Designing an antibody Fv against a TusA family sulfurtransferase

This site, on a sulfurtransferase TusA family protein, poses a problem of mixed chemistry. Its largely helical surface sets lysines, arginines and an aspartate beside valines and a tryptophan. A binder must cover the greasy parts while compensating any charge it takes out of water.

Target: MPVVRAKKEIRGLGNGDILEILATDPGSVKDIPAWANRVGHEFLETVDEDGLFRHYVKKSQKEEA

Starting Fv: VH: EVQLQQFGAELVKPGASVKISCKASGYTFTDDLMDWVKQSHGKSLEWIGDIFPGNGDTVYNQKFKGKATLTVDKSSSTAYMELRSLTSEDTAIYYCAREGDYGMEHWGQGTSVTVSS VL: DIVMTQSPSSLSVSAGEKVTMSCKSSQSLGSSFFGKGGAAWYQQKPGQPPKLLISGASDRFSGVPDRFTGSGSGTDFTLTISSVQAEDLAVYYCQNLTFTTPTFGAGTKLELK

In silico complex, binder last:
Amino acid sequence: MPVVRAKKEIRGLGNGDILEILATDPGSVKDIPAWANRVGHEFLETVDEDGLFRHYVKKSQKEEA
Amino acid sequence: EVQLQQFGAELVKPGASVKISCKASGYTFTDDLMDWVKQSHGKSLEWIGDIFPGNGDTVYNQKFKGKATLTVDKSSSTAYMELRSLTSEDTAIYYCAREGDYGMEHWGQGTSVTVSS
Amino acid sequence: DIVMTQSPSSLSVSAGEKVTMSCKSSQSLGSSFFGKGGAAWYQQKPGQPPKLLISGASDRFSGVPDRFTGSGSGTDFTLTISSVQAEDLAVYYCQNLTFTTPTFGAGTKLELK
């Protein structure tokens, strides 16, 4: 479950650290920025390498409940 | 193999606090979120919050901020939840659950907290 | 918070019958990234903690019998038990397994006639 993994992984990072999310689903291109913005992290970019999408999200100090 | 051990019952007076424990085994305690869930008699499940044991970072359901405090002791692989200022509305079973890749994959047996005068 | 609405509140069926129960979310849980949706299903037998059955709307968790089938996407999710057995007597909860506060439905109680 990508969202469960991303939620868990970013909890272990320090503020300012960058999370790399690997996905092969084209839907991730829209969904990762939407997720990051909703939970208060900074979406940086997506790099498409022949159908492997690398999403970069920077952890923010904001806390969500 | 994954086990979350909780003790079965706490009887407490209104206005007091209680601290309940959840001892984890069978996995790397610091790698996965630990969720806490309330179940009142005849009611559904309510998520209280979670803790990342690796660094102690917590997220609370807004309804439970000020009521619940989540902590861990990494050396004993034990998660704790303290409930303060107890009222009859806090009478419930409280579960810890390990969040894995599929959701809340493993649950403790629950601790029954009864608040009575 | 995402509201998860389950129906019916209870079902009474004979052993061997097919059972279908519904879970509807107040917002879409589904996208390509989240699979068919961020819905999970749990079984709670009397006196026991909940047990994970289904994740990602349709993925059976380890050890779950194949008579349990999850389906749906977006806002509409279904749990089906193809041939109910006596040990399936339980309350079934759906859960929002998304990026927001986890929320649970009120449950569907399965009883045998």

All structures and binding outcomes here come from computation, not measurement. H: and L: mark the binder's heavy and light chains, each numbered sequentially rather than by an antibody scheme; unprefixed residues are the target's. Each round makes swaps in the reference, the best design so far.

At the start, H:Asp50 and H:Asp57 form salt bridges with Arg11, H:Asp32 with Lys8, and H:Asp101 with Arg5 and Lys8. Light-chain phenylalanines cover Val3 and Trp35.

1. The swaps are L:p.Ser31Glu/L:p.Ser55Ala/L:p.Phe99Trp. L:Ser31 grazes Asp31, L:Ser55 brushes Met1, and L:Phe99 rests on Trp35 and Arg38. Seemingly, predicted affinity is about the same, so the reference stays. L:Trp99 keeps those partners, while L:Glu31 and L:Ala55 make no lasting contact. The larger ring appears tolerated, though opposing effects could cancel.

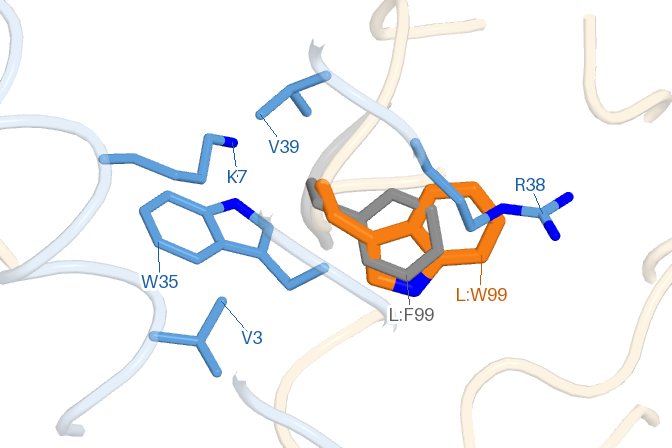
L:p.Phe99Trp near Trp35 and Arg38, with the old side chain gray, the new one orange and target residues blue. Each close-up shows one of several predicted models, with close polar atoms joined by dashes; the description keeps to bonds found in a majority of the models.

2. L:p.Thr98Ala trims a CDR-L3 residue lying at the edge of Val3 and Lys7. There is reason to expect stronger binding, and this becomes the reference. L:Ala98 only skims Val3 and Trp35, but L:Ser31 and L:Phe34 gain backbone hydrogen bonds with Asp31, and L:Phe33 meets Asp25. Removing the branched side chain may let neighboring CDR-L1 settle closer.

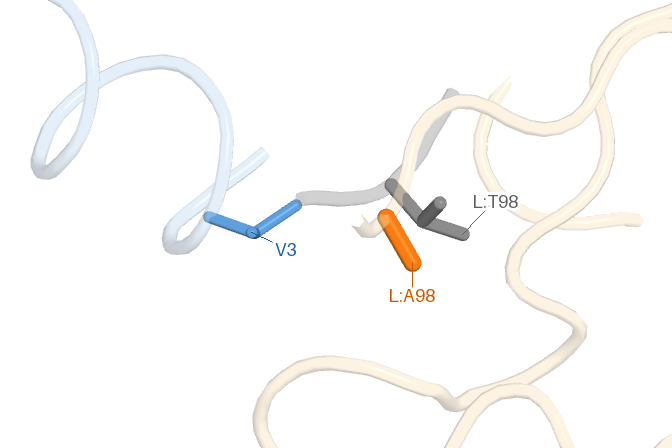
L:p.Thr98Ala beside Val3.

3. H:p.Leu33Tyr replaces a CDR-H1 leucine lying against Lys7 and Arg11. Relative to the reference, predicted binding deteriorates sharply, and the swap is dropped. No reliable complex emerges, so new contacts are unknown. Leucine suits the hydrocarbon stems of these basic residues; a long, rigid phenol may crowd them.

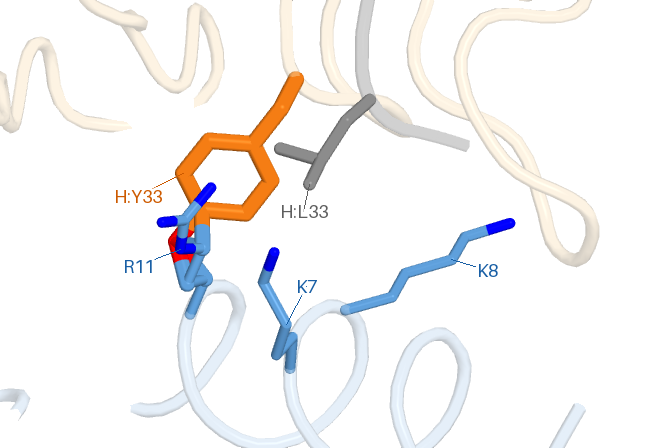
H:p.Leu33Tyr with Lys7, Lys8 and Arg11.

4. L:p.Thr100Phe enlarges a CDR-L3 residue that hardly reaches Arg38 and Val39. The variant is expected to bind much as before, leaving the reference unchanged. L:Phe100 now leans on Val39, but that nonpolar contact apparently brings no net benefit.

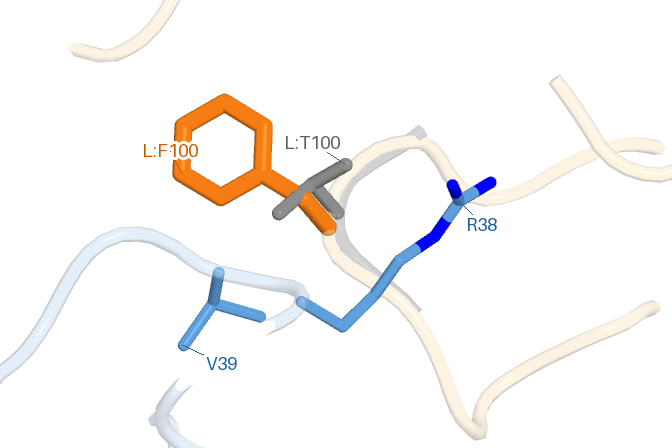
L:p.Thr100Phe with Arg38 and Val39.

5. This round combines H:p.Ile51Ala/L:p.Gly35Leu/L:p.Phe61Leu. H:Ile51 grazes Arg11, L:Gly35 brushes Asp31, and L:Phe61 has no stable partner. The model predicts a large gain in affinity, and all three swaps are carried forward. L:Leu35 packs against Asp31 and Trp35, whereas H:Ala51 stays marginal and L:Leu61 remains out of contact. Elsewhere, H:Glu99 reaches Val4 and L:Ser32 reaches Gly27, although hydrogen bonds to Met1 and Asp31 disappear. Covering the tryptophan is a plausible benefit, but this round alone cannot assign credit.

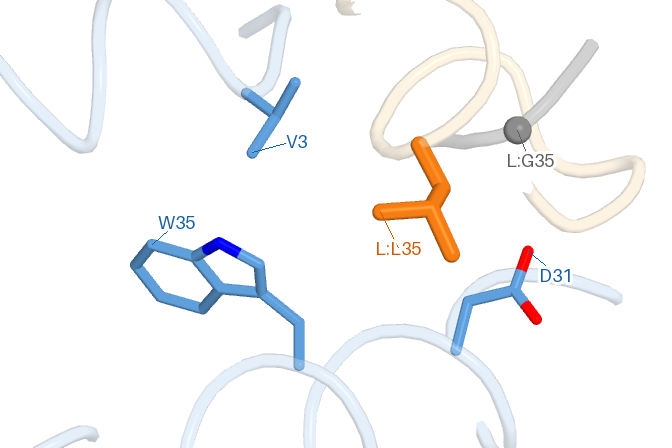
L:p.Gly35Leu with Val3, Asp31 and Trp35.

6. In H:p.Leu33Tyr/H:p.Tyr102Arg/L:p.Thr100Phe, the outgoing H:Leu33 sits on Arg11, while H:Tyr102 and L:Thr100 skim Val4 and Val39, respectively. The modelled variant engages the target far less strongly and is set aside. No dependable pose is found. H:Tyr33 could suffice to explain this, as in round 3, so we learn little about H:Arg102.

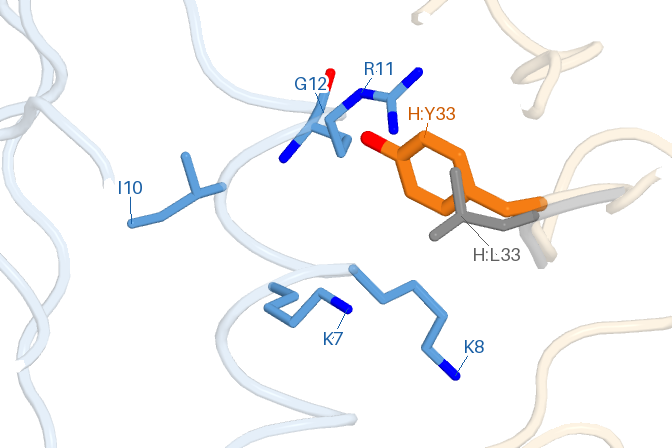
H:p.Leu33Tyr, laid onto the earlier design's pose, near Lys7, Lys8 and Arg11.

7. L:p.Thr100Phe is tried alone, where threonine now just brushes Val39. Predicted affinity comes out lower than that of the reference, which stays. The ring lands on Arg38, while L:Leu97 and L:Phe99 lose their backbone hydrogen bonds with Lys7, and L:Phe99 leaves Val39. Bulk tolerated in round 4 seems to unseat CDR-L3 in this altered interface.

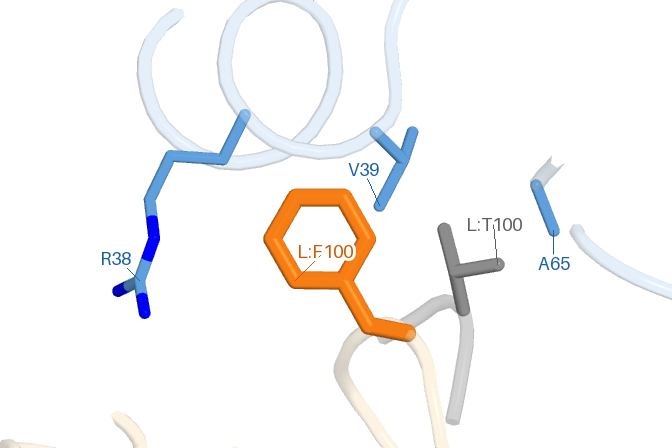
L:p.Thr100Phe near Arg38, Val39 and Ala65.

8. L:p.Leu35Gly removes the side chain resting on Asp31 and Trp35. We can expect much weaker binding, so leucine is retained. Glycine holds no steady contact, and the H:Glu99–Val4 and L:Ser32–Gly27 packing from round 5 vanishes; new contacts with Met1 and Ala23 do not compensate. This reversal isolates L:Leu35, which probably both covers Trp35 and helps position the whole Fv.

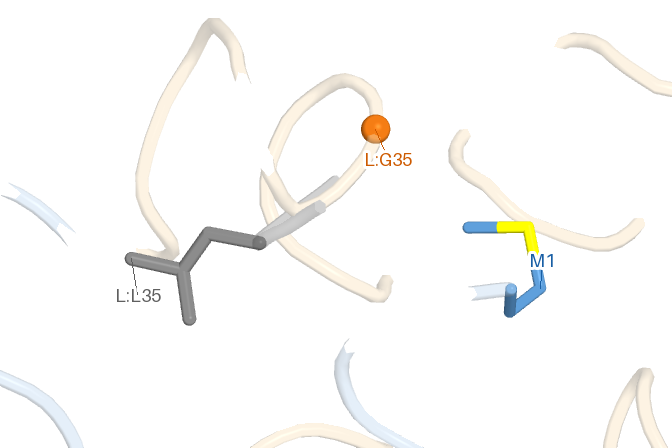
L:p.Leu35Gly, with the old binder laid onto the new pose and Met1 drawn.

9. Next comes H:p.Leu33Tyr/L:p.Ser32Leu/L:p.Phe99Trp. H:Leu33 contacts Arg11; L:Ser32 touches Gly27 and hydrogen-bonds to Asp31; L:Phe99 lies on Trp35, Arg38 and Val39, with a backbone bond to Lys7. Computed binding falls steeply, and nothing is kept. The complex cannot be placed with confidence. Leucine lacks serine's hydroxyl for pairing with aspartate, but H:Tyr33 confounds any verdict on the light-chain swaps.

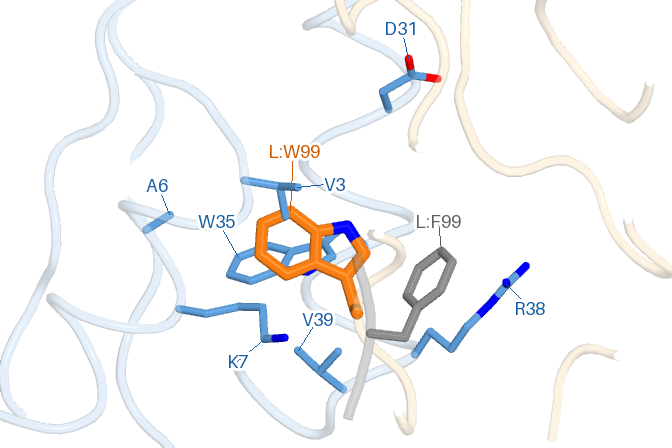
L:p.Phe99Trp, laid onto the earlier design's pose, near Lys7, Trp35, Arg38 and Val39.

10. H:p.Asp32Glu lengthens an acid that packs against Lys8 and forms a salt bridge with it. The binder is predicted to hold the target less avidly, so aspartate stays. The bridge survives and contacts with Met1 appear, but the L:Gln27–Arg38 and L:Phe99–Lys7 hydrogen bonds are lost. The extra methylene may shift the docking geometry: conserving charge does not guarantee conserving fit.

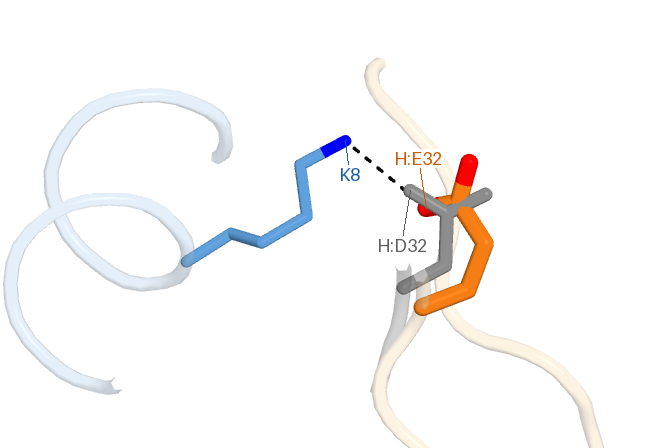
H:p.Asp32Glu beside Lys8.

11. H:p.Leu33Tyr/L:p.Asp59Asn/L:p.Thr100Phe alters the leucine on Arg11, a CDR-L2 aspartate without a steady partner, and the threonine bordering Val39. A large loss of affinity is predicted, and the reference stands. No trustworthy pose results. H:Tyr33 and L:Phe100 have each been unfavorable alone, so the effect of neutralizing L:Asp59 is hidden.

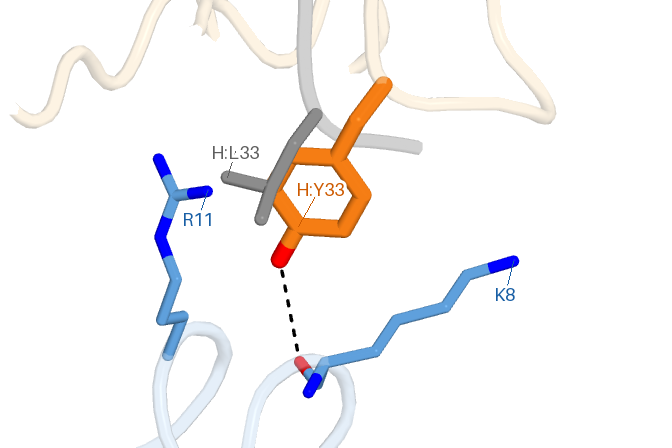
H:p.Leu33Tyr with Lys8 and Arg11.

12. L:p.Gln27Tyr replaces a CDR-L1 glutamine that hydrogen-bonds to Arg38. In the model, this variant engages the target more strongly and becomes the reference. Tyrosine packs against Arg38, and L:Ser32 adds contact with Ser28. An aromatic face suits arginine's flat, charged end, and may offer more than a hydrogen bond that must compete with water.

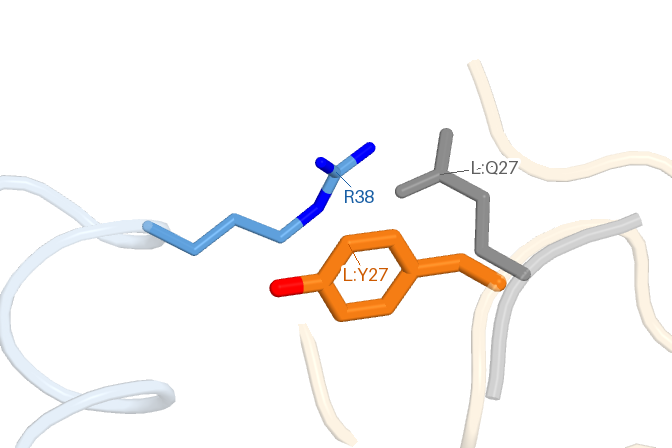
L:p.Gln27Tyr beside Arg38.

13. L:p.Ala39Leu enlarges a CDR-L1 residue with no regular target contact. Predicted affinity seems about level with the reference, and alanine remains. Leucine finds no partner either, suggesting that added nonpolar surface does little where it cannot reach the target.

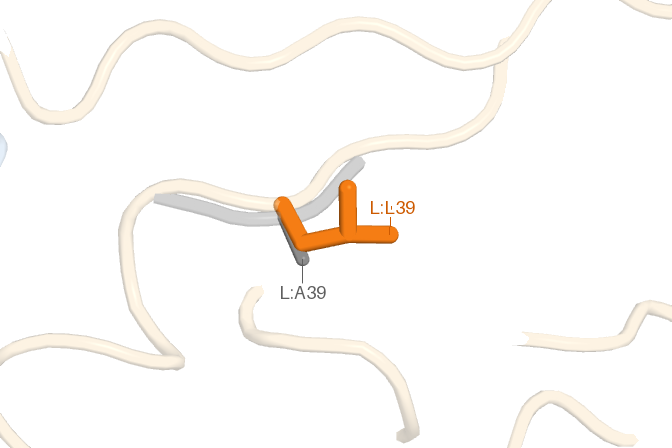
L:p.Ala39Leu, with no target residue close enough to draw.

14. L:p.Thr100Phe is now made with L:Tyr27 present, the threonine still grazing Val39. There is reason to expect far weaker binding, and the swap is discarded. No convincing pose remains to inspect. With L:Tyr27 against Arg38, another ring nearby may lack room. Compare rounds 4 and 7: the cost of a swap depends on its surroundings.

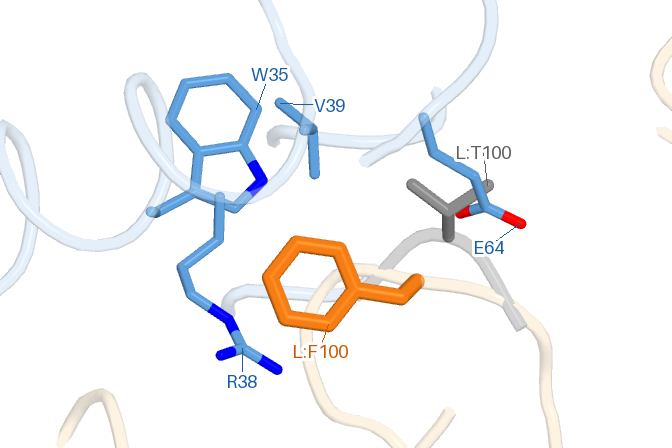
L:p.Thr100Phe near Trp35, Arg38 and Val39.

15. H:p.Leu33Tyr, on its own, again replaces the leucine against Arg11. Predicted binding deteriorates severely, so the reference holds. Again no secure pose is obtained. The accumulated swaps evidently do not make tyrosine acceptable, perhaps because it disturbs the salt bridges around Arg11.

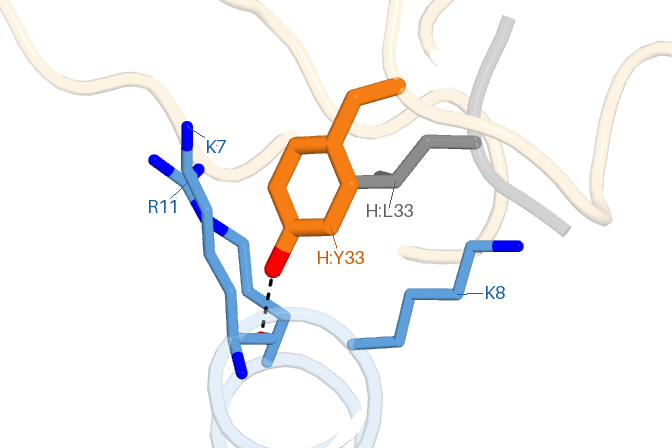
H:p.Leu33Tyr near Lys7, Lys8 and Arg11.

16. The swaps are H:p.Leu33Tyr/H:p.Ala51Ile/L:p.Thr100Phe. H:Leu33 rests on Arg11, H:Ala51 skims it, and L:Thr100 brushes Val39. The binder is expected to bind far less avidly, and the reference is kept. Its pose is uncertain. Either aromatic swap alone has this effect, so restoring isoleucine cannot be judged separately.

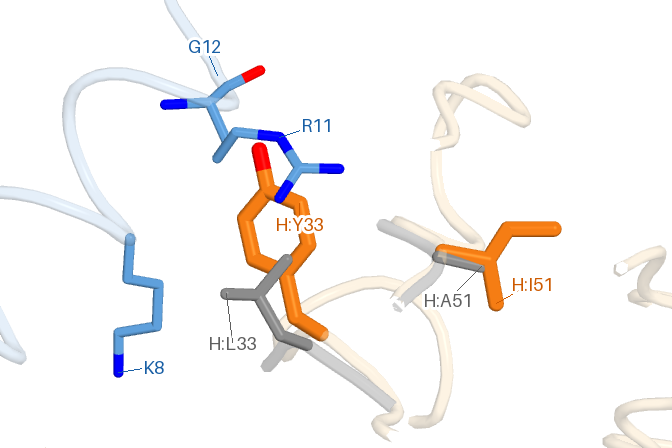
H:p.Leu33Tyr/H:p.Ala51Ile, laid onto the earlier design's pose, with Lys8, Arg11 and Gly12.

The best design overall is that of round 12, carrying H:p.Ile51Ala/L:p.Gln27Tyr/L:p.Gly35Leu/L:p.Phe61Leu/L:p.Thr98Ala. It has a confidently modelled interface and is predicted to bind far better than the start.

Final Fv: VH: EVQLQQFGAELVKPGASVKISCKASGYTFTDDLMDWVKQSHGKSLEWIGDAFPGNGDTVYNQKFKGKATLTVDKSSSTAYMELRSLTSEDTAIYYCAREGDYGMEHWGQGTSVTVSS VL: DIVMTQSPSSLSVSAGEKVTMSCKSSYSLGSSFFLKGGAAWYQQKPGQPPKLLISGASDRLSGVPDRFTGSGSGTDFTLTISSVQAEDLAVYYCQNLAFTTPTFGAGTKLELK

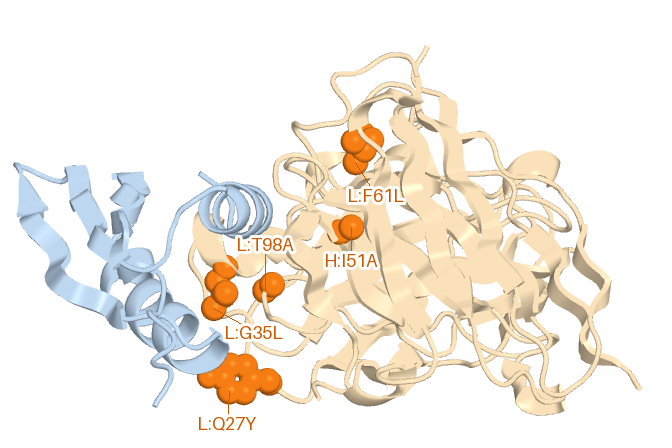
The final complex, with the target pale blue, the binder pale orange and side chains that differ from the start as orange spheres.

What does this target want? On the heavy chain, the predictions favor acids facing the basic patch: H:Asp32 and H:Asp101 at Lys8, and H:Asp50 and H:Asp57 at Arg11, with H:Leu33 and H:Phe52 packing against that arginine. Of these, only H:Asp32 and H:Leu33 are probed by swaps.

On the light chain, they favor an aliphatic L:Leu35 on Trp35, an aromatic L:Tyr27 on Arg38 and a small L:Ala98. The modelled interface also relies on L:Phe34 among Val3, Ile32 and Trp35, L:Phe99 across Trp35, Arg38 and Val39, polar L:Ser32 at Asp31, and CDR-L3 backbone bonds to Lys7. The predictions argue against tyrosine in place of H:Leu33, a longer acid at H:Asp32, glycine in place of L:Leu35, and phenylalanine at L:Thr100 once the surrounding swaps are present.